The target is a MazG-like family protein from a Bacillota bacterium: MAFQGSVGSTEKEVVSRVDIARNIKTIEWLKTELIGGLSSLFKGMLKNSDELIADSLANIVVGCYLLGKRLGLPYGALDEKVAEKVKANLEQGHEIEAWYGDFSLLKRYLTGRKT

The starting binder is a 65-residue minibinder: MTRREQAEWLEEAFSGLQEMLASSLEEHADVVGAEERAEMLSSARSKQQDTLDEAYALAEEEEAQ

Structure prediction before any mutation:
């Protein structure tokens, strides 16, 4: 914690402003990291680097959860939204499903790891 | 799409993302100081540039063939 103090009413106001400022800075940092993660993912694809692709994808996923939380979306709510999107694409007959069955595979994976 | 066309598409996309980040940071200039905004912009730009350098290098390789 960058700011801590035991001073009176001015400390209460400063701590409140510091908390708000920290939240805003964290959100901007997460936006920065997501843009960087997408950029690195494209680099991994250009280089055919499995390691860079995996690291970039993982960073993006983590960044999405953290950004969601900072914006008021609990981790569980994001998980529910992901499951909803997978289900919707299965019901709509997405071409990725028709070609590869990938929405079915992802649904099975997500259901199997569900807590 | 040729490698050069891919690199140019990526450069345009990254330019748009950087502009959006800069606008977002400016909206919060009262909370995120100039030094911090520059660090965030530089961090994102550095990763974008690394990717563009790779994309254009691949394009030059393709064109030399």
């Amino acid at each position: 914690m960058a700011f801590q103090g035991s001073v009176g009413s001015t400390e209460k106001e400063v701590v409140s402003r510091v908390d708000i400022a920290r939240n805003i800075k964290t959100i901007e940092w997460l936006k920065t990291e997501l843009i960087g993660g997408l950029s690195s993912l494209f680099k991994g694809m250009l280089k055919n680097s499995d390691e860079l692709i995996a690291d970039s994808l993982a960073n993006i996923v983590v960044g999405c959860y953290l950004l969601g939380k900072r914006l008021g979306l609990p981790y569980g709510a994001l998980d529910e939204k992901v499951a909803e999107k997978v289900k919707a694409n299965l019901e709509q007959g997405h071409e990725i499903e028709a070609w590869y069955g990938d929405f079915s595979l992802l649904k099975r994976y997500l259901t199997g790891r569900k807590t | 799409m040729t490698r050069r066309e891919q690199a140019e598409w990526l450069e345009e996309a990254f330019s748009g993302l950087q502009e959006m980040l800069a606008s977002s940071l400016e909206e919060h200039a009262d909370v995120v100081g100039a030094e911090e905004r520059a660090e965030m912009l530089s961090s994102a730009r550095s990763k974008q540039q690394d990717t563009l350098d790779e994309a254009y290098a691949l394009a030059e390789e393709e064109e030399a063939q």

The site is a helical stretch of the target from A21 to K47. It offers nonpolar side chains such as I24, W29, I35, F42 and L46 among charged ones such as K25, E28, K31, E33 and K43. The binder meets it with two helices and the loop between them. Every structure and binding effect described here comes from computation, with nothing measured in the lab.

Mutations always refer to the binder. Each mutant is compared with the parent, the best design up to that point, which is initially the starting binder.

The first mutant, R3E with V32Y, is expected to hurt binding. In the parent, R3 only grazes target L46, while V32 in the loop rests against target K25. The mutations reverse a charge at the edge of the site and put a large ring in place of a compact side chain. The mutant cannot be placed reliably on the target, so its contacts are unknown.

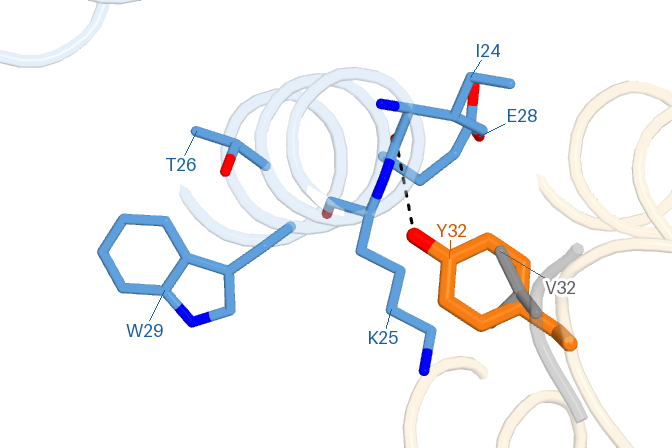
V32Y near target I24, K25, E28 and W29, with the old side chain gray, the new one orange and target residues blue. Each close-up shows one of several predicted models, with close polar atoms joined by dashes; a bond that most other predictions lack is treated as absent in the text.

Combining V32Y with K47Y and Q48N is also expected to hurt. Binder K47, in the second helix, forms a salt bridge with target E33 and lies over target G36, while Q48 skims target I35 and S39. Tyrosine cannot supply that positive charge, though with the binding mode uncertain, the cause stays open.

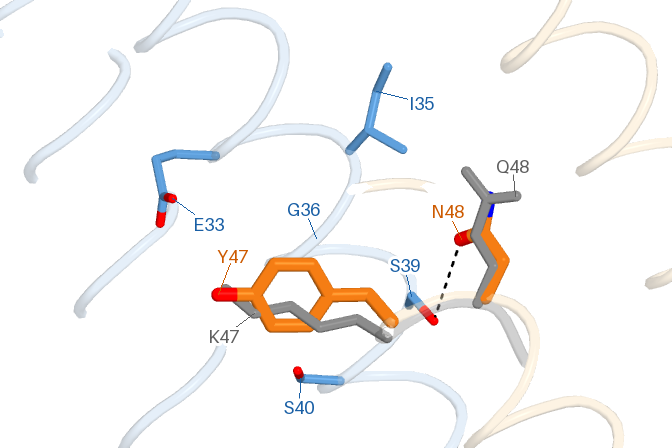
K47Y and Q48N near target E33, I35, G36 and S39.

L25E with V31L is expected to hurt. Binder L25, in the first helix, leans on target E28, and V31 fits against target A21 and I24. A glutamate at 25 could repel E28, and leucine may crowd the loop, but there is no dependable model to check either idea.

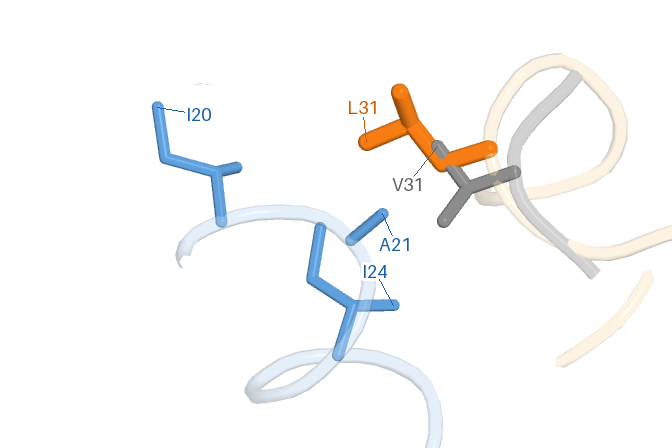
V31L beside target I20, A21 and I24.

The pair R3F and L25R is expected to hurt as well. Arginine could in principle pair with the target E28 that L25 touches, and phenylalanine could suit target L46. Neither contact can be confirmed, because the mutant finds no convincing placement.

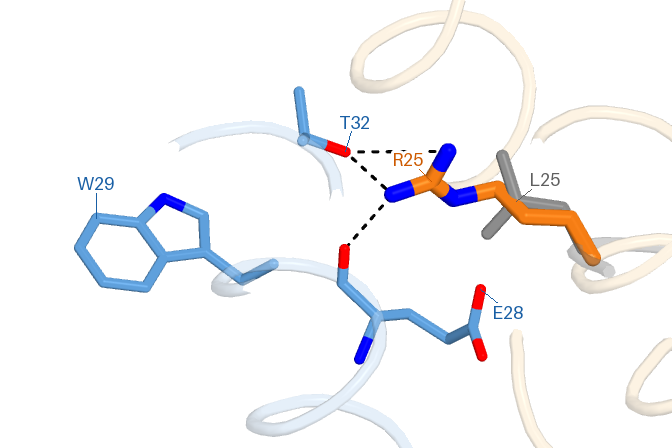
L25R beside target E28, W29 and T32.

V32P, M40E and A44P together are expected to hurt. In the parent, V32 meets target K25, M40 spans target E28, W29 and T32, and A44 sits just within reach of target T32 and I35. The new arrangement is unresolved. Plausible costs are an acid facing E28 and a proline that disrupts the second helix.

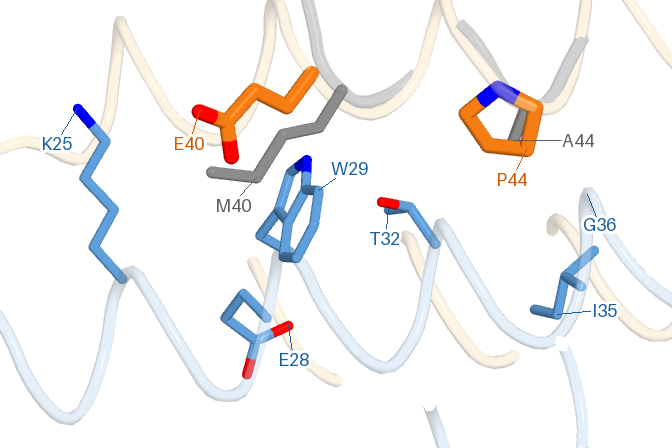
M40E and A44P near target E28, W29, T32 and I35.

S24D with L25A is expected to hurt. The hydroxyl of binder S24 hydrogen bonds to target E28 and K31. Aspartate might suit the lysine but would repel the glutamate, and alanine removes most of the side chain that L25 lays against E28. These remain inferences, since the mutant's position is uncertain.

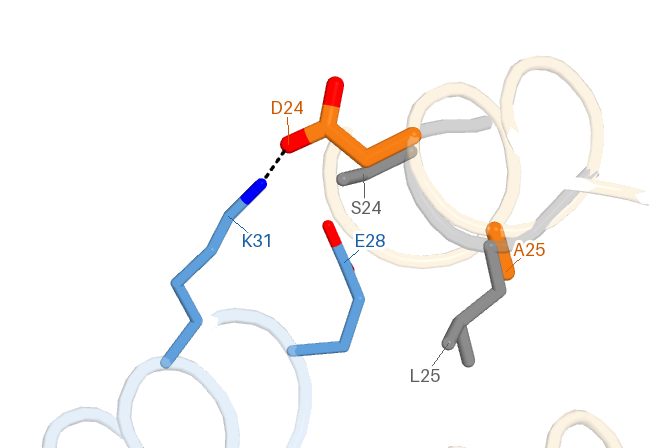
S24D and L25A facing target E28 and K31.

The combination of L21M, E36Q and A44K is expected to hurt, and yields no trustworthy complex. Binder L21 covers target T32 and I35, and E36 makes a salt bridge with target K25. Glutamine gives up that charge pairing, while lysine at 44 brings a long, charged side chain close to the nonpolar target I35.

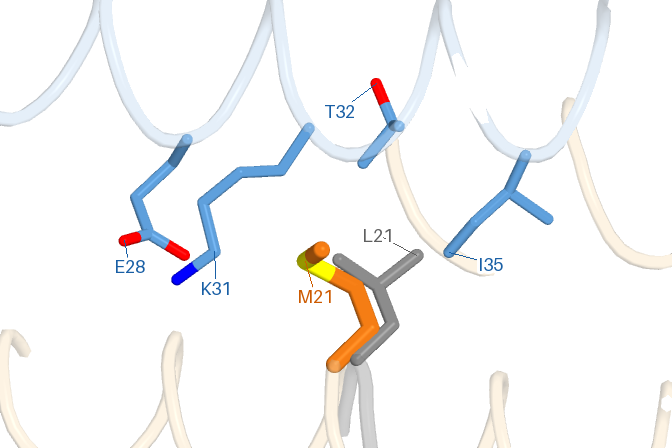
L21M near target E28, K31, T32 and I35.

M40I with S43Q is expected to hurt. A shorter, branched isoleucine may not follow target E28, W29 and T32 as the flexible methionine does. Glutamine lengthens a side chain that only brushes target T32 and E33, but no reliable model shows where it goes.

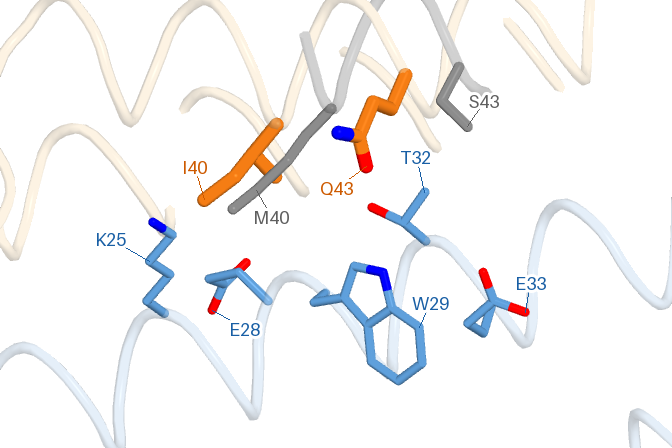
M40I and S43Q near target E28, W29, T32 and E33.

Making L17Y, E36R and E54R is expected to hurt. Binder L17 sits against target I35, where a tyrosine may be too bulky. E36 and E54 lie beside target K25 and K47 respectively, so both arginines would face like charges. The mutant's own contacts cannot be established.

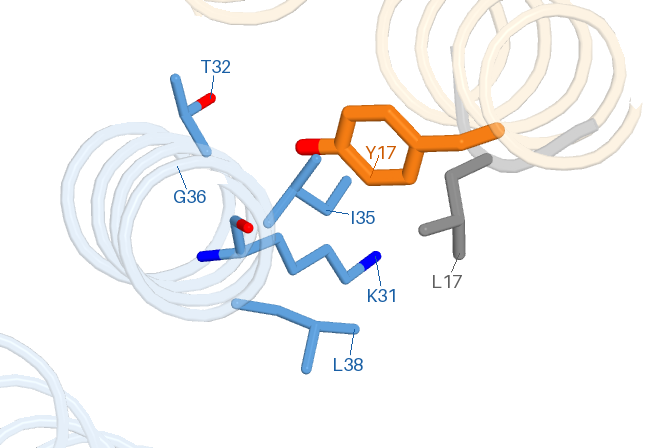
L17Y, overlaid on the parent's pose, near target K31, T32, I35 and L38.

F14L, L25Y and V31E are jointly expected to hurt, again without a credible placement. The ring of binder F14 lies against target S39 and F42, and leucine offers less surface there. Tyrosine adds bulk beside target E28, and glutamate brings a charge to the nonpolar patch of target A21 and I24.

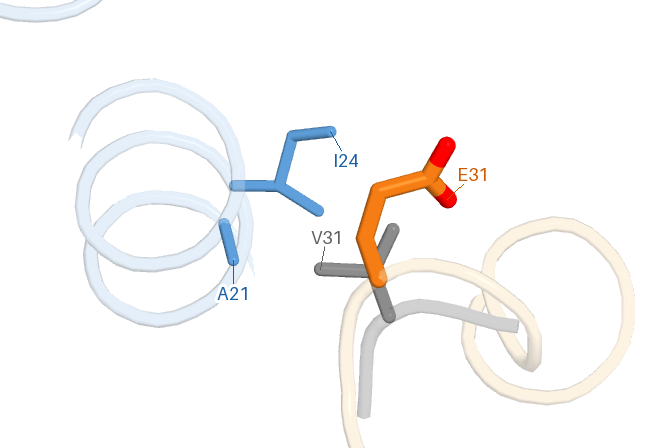
V31E beside target A21 and I24.

V32Y paired with T51W is expected to hurt. Binder T51 hydrogen bonds to the backbone of target S39 and nestles against target F42 and K43, a close fit that tryptophan seems unlikely to reproduce. The mutant's pose is unresolved. Every mutant carrying V32Y has fared worse, although that mutation is never tested alone.

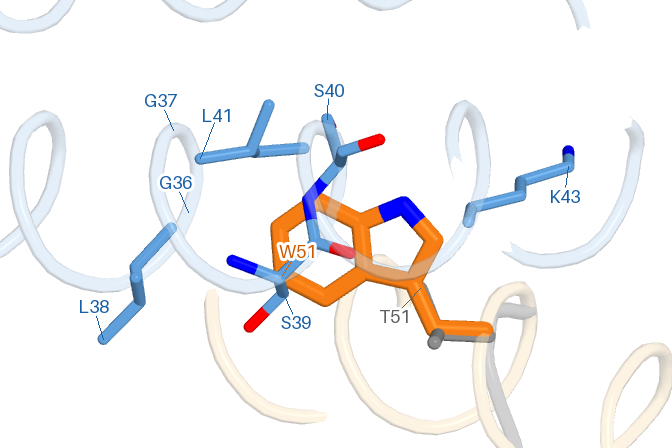
T51W, overlaid on the parent's pose, near target G36, S39, S40 and K43.

L25V, S43R and Q48V together are expected to help. Where serine hardly reached, R43 now lies along target T32 and E33 and forms a salt bridge with E33, while binder K47 loses its own bridge to that residue. V25 still touches target E28, and V48 stays marginal.

Elsewhere, binder F14 gains target L38, binder E36 gains a hydrogen bond and packing with target W29, and M40 loses target T32. Arginine's reach and charge offer a likely explanation, but its share cannot be separated. This mutant becomes the parent.

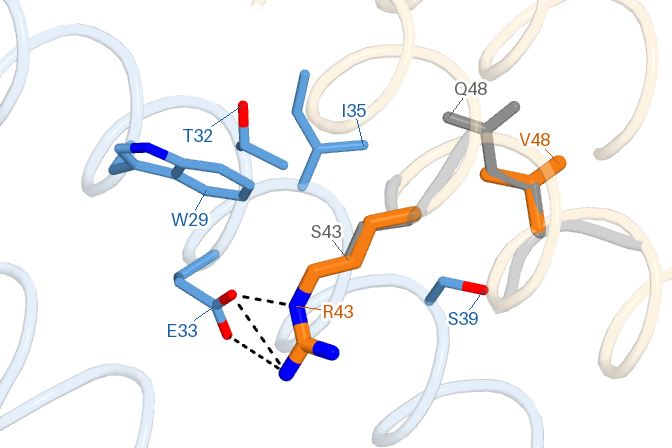
S43R and Q48V near target W29, T32, E33, I35 and S39.

V48Q with E54V is expected to help. Restoring glutamine at 48 leaves the same faint contact with target I35 and S39. Near the end of the second helix, E54 touches target L46 and K47, and valine keeps these while adding target K43. This suggests that the spot rewards nonpolar contact with the leucine and the lysines' carbon chains.

The gain comes even though F14 loses target L38, and both T51 and the backbone of binder K47 lose hydrogen bonds to target S39. Both mutations carry forward.

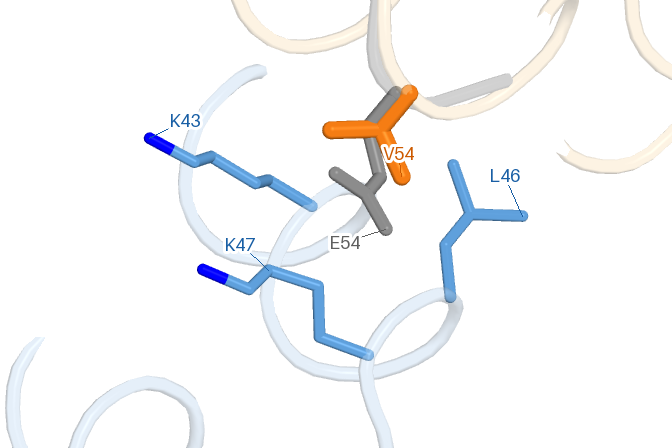
E54V beside target K43, L46 and K47.

The set V25L, K47S and Q48V is expected to help. Binder K47 only rests on target G36 in this parent, whereas S47 hydrogen bonds to the G36 backbone and engages target S39 through both side chain and backbone. A small polar residue seems well suited to approaching the helix at a glycine. Leucine at 25 firms up a contact with target E28 that had faded, and V48 remains peripheral.

Binder F14 also picks up target I35 and L38, and R43 reaches target W29, which binder E36 and E39 let go. All three mutations enter the parent, with the credit undivided.

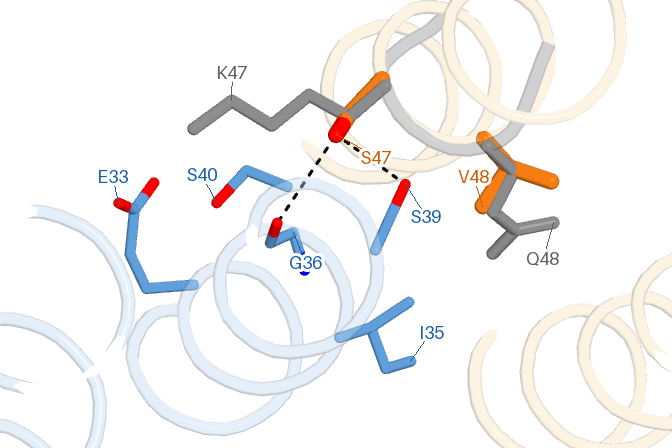
K47S and Q48V near target I35, G36, S39 and S40.

F14D, M40Q and R43Y are expected to hurt badly. Binder F14 now spans target I35, L38, S39 and F42, and aspartate would put a charge on this largely nonpolar surface. Glutamine makes position 40 more polar beside target W29, and tyrosine forfeits the salt bridge from R43 to target E33. Any of these could contribute, and the mutant has no reliable placement.

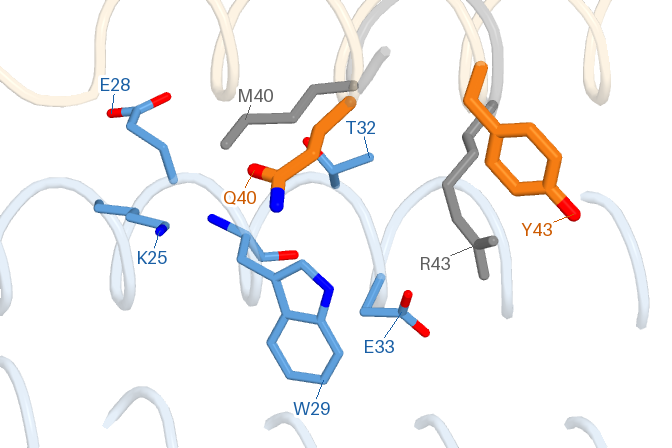
M40Q and R43Y near target E28, W29, T32 and E33.

L10M with A44V is expected to help. In the first helix, M10 keeps the contact that leucine made with target F42. In the second, valine settles against target T32 and I35, which alanine scarcely reached. Filling that gap with a modest nonpolar group is the more visible explanation, though the mutations are not tested apart. The parent takes on both.

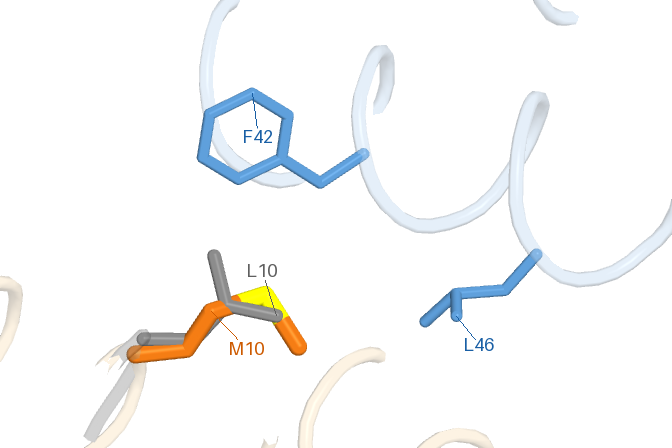
L10M near target F42 and L46.

D30G with D50S is expected to make little difference. Loop position 30 has no lasting target contact with either residue. S50 forms a hydrogen bond to target K43, which aspartate only grazed, but this brings no evident gain and the parent is kept.

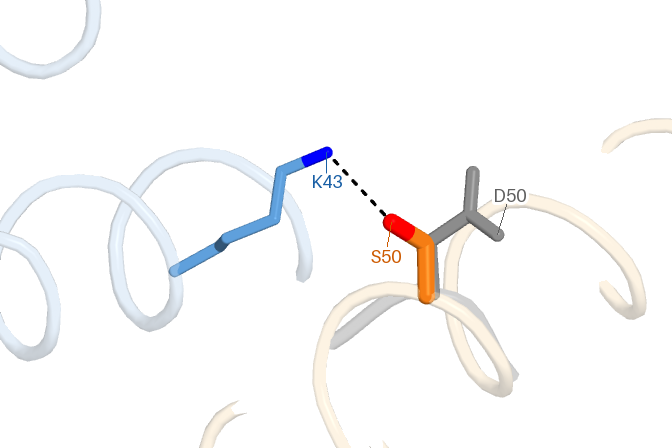
D50S beside target K43.

Pairing R3K with D50S is likewise expected to leave binding about the same. Neither arginine nor lysine at position 3 stays in touch with the target, and S50 again hydrogen bonds to target K43. That bond may simply be worth little, and neither mutation is retained.

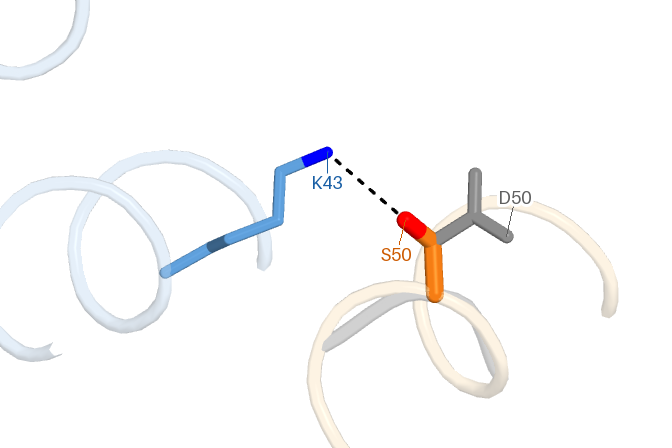
D50S and target K43 in the mutant that also carries R3K.

The best design overall is the mutant that introduced L10M and A44V: MTRREQAEWMEEAFSGLQEMLASSLEEHADVVGAEERAEMLSRVRSSVQDTLDVAYALAEEEEAQ

It differs from the start by L10M, S43R, A44V, K47S, Q48V and E54V. Its interface is modelled with confidence, and it is predicted to bind far better than the starting binder.

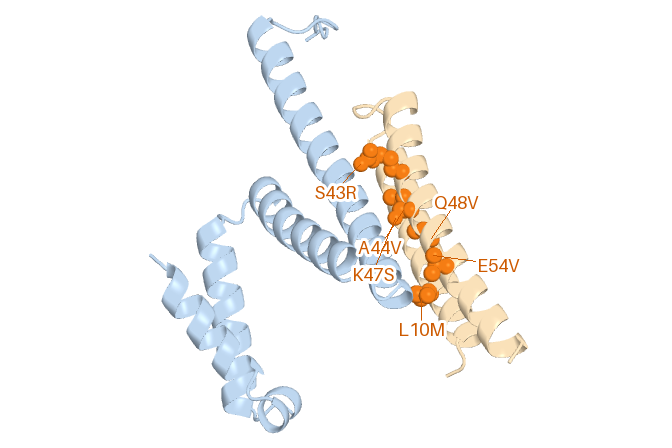
The final complex, with the target pale blue, the binder pale orange and side chains that differ from the start as orange spheres.

For this target, the predictions favor nonpolar coverage along the helical site. Binder M10, F14, L17, L21 and V44 cover the stretch from target T32 through I35 to F42, with the aromatic F14 spanning much of it. V54 and L58 meet target L46. At the other end, V31 and V32 supply compact side chains against target A21, I24 and K25, while L25 lies against target E28 and the flexible M40 reaches target W29.

The favored polar contacts are small hydroxyl residues and a matched charge: S24 with target E28 and K31, S47 and T51 with target S39, and E36 with target K25. Arginine at 43 arrives with a predicted gain, but its salt bridge to target E33 is not among the final model's contacts, so its role is less certain. Positions 3, 30, 48 and 50 appear to matter little.

The predictions lean against bulky rings at 17, 32, 47 and 51, charges on the nonpolar contacts at 14, 31, 40 and 44, proline within the second helix, and like charges facing target K25, E28 or K47. Each of these appears only alongside other mutations, so they are cautions and not isolated effects.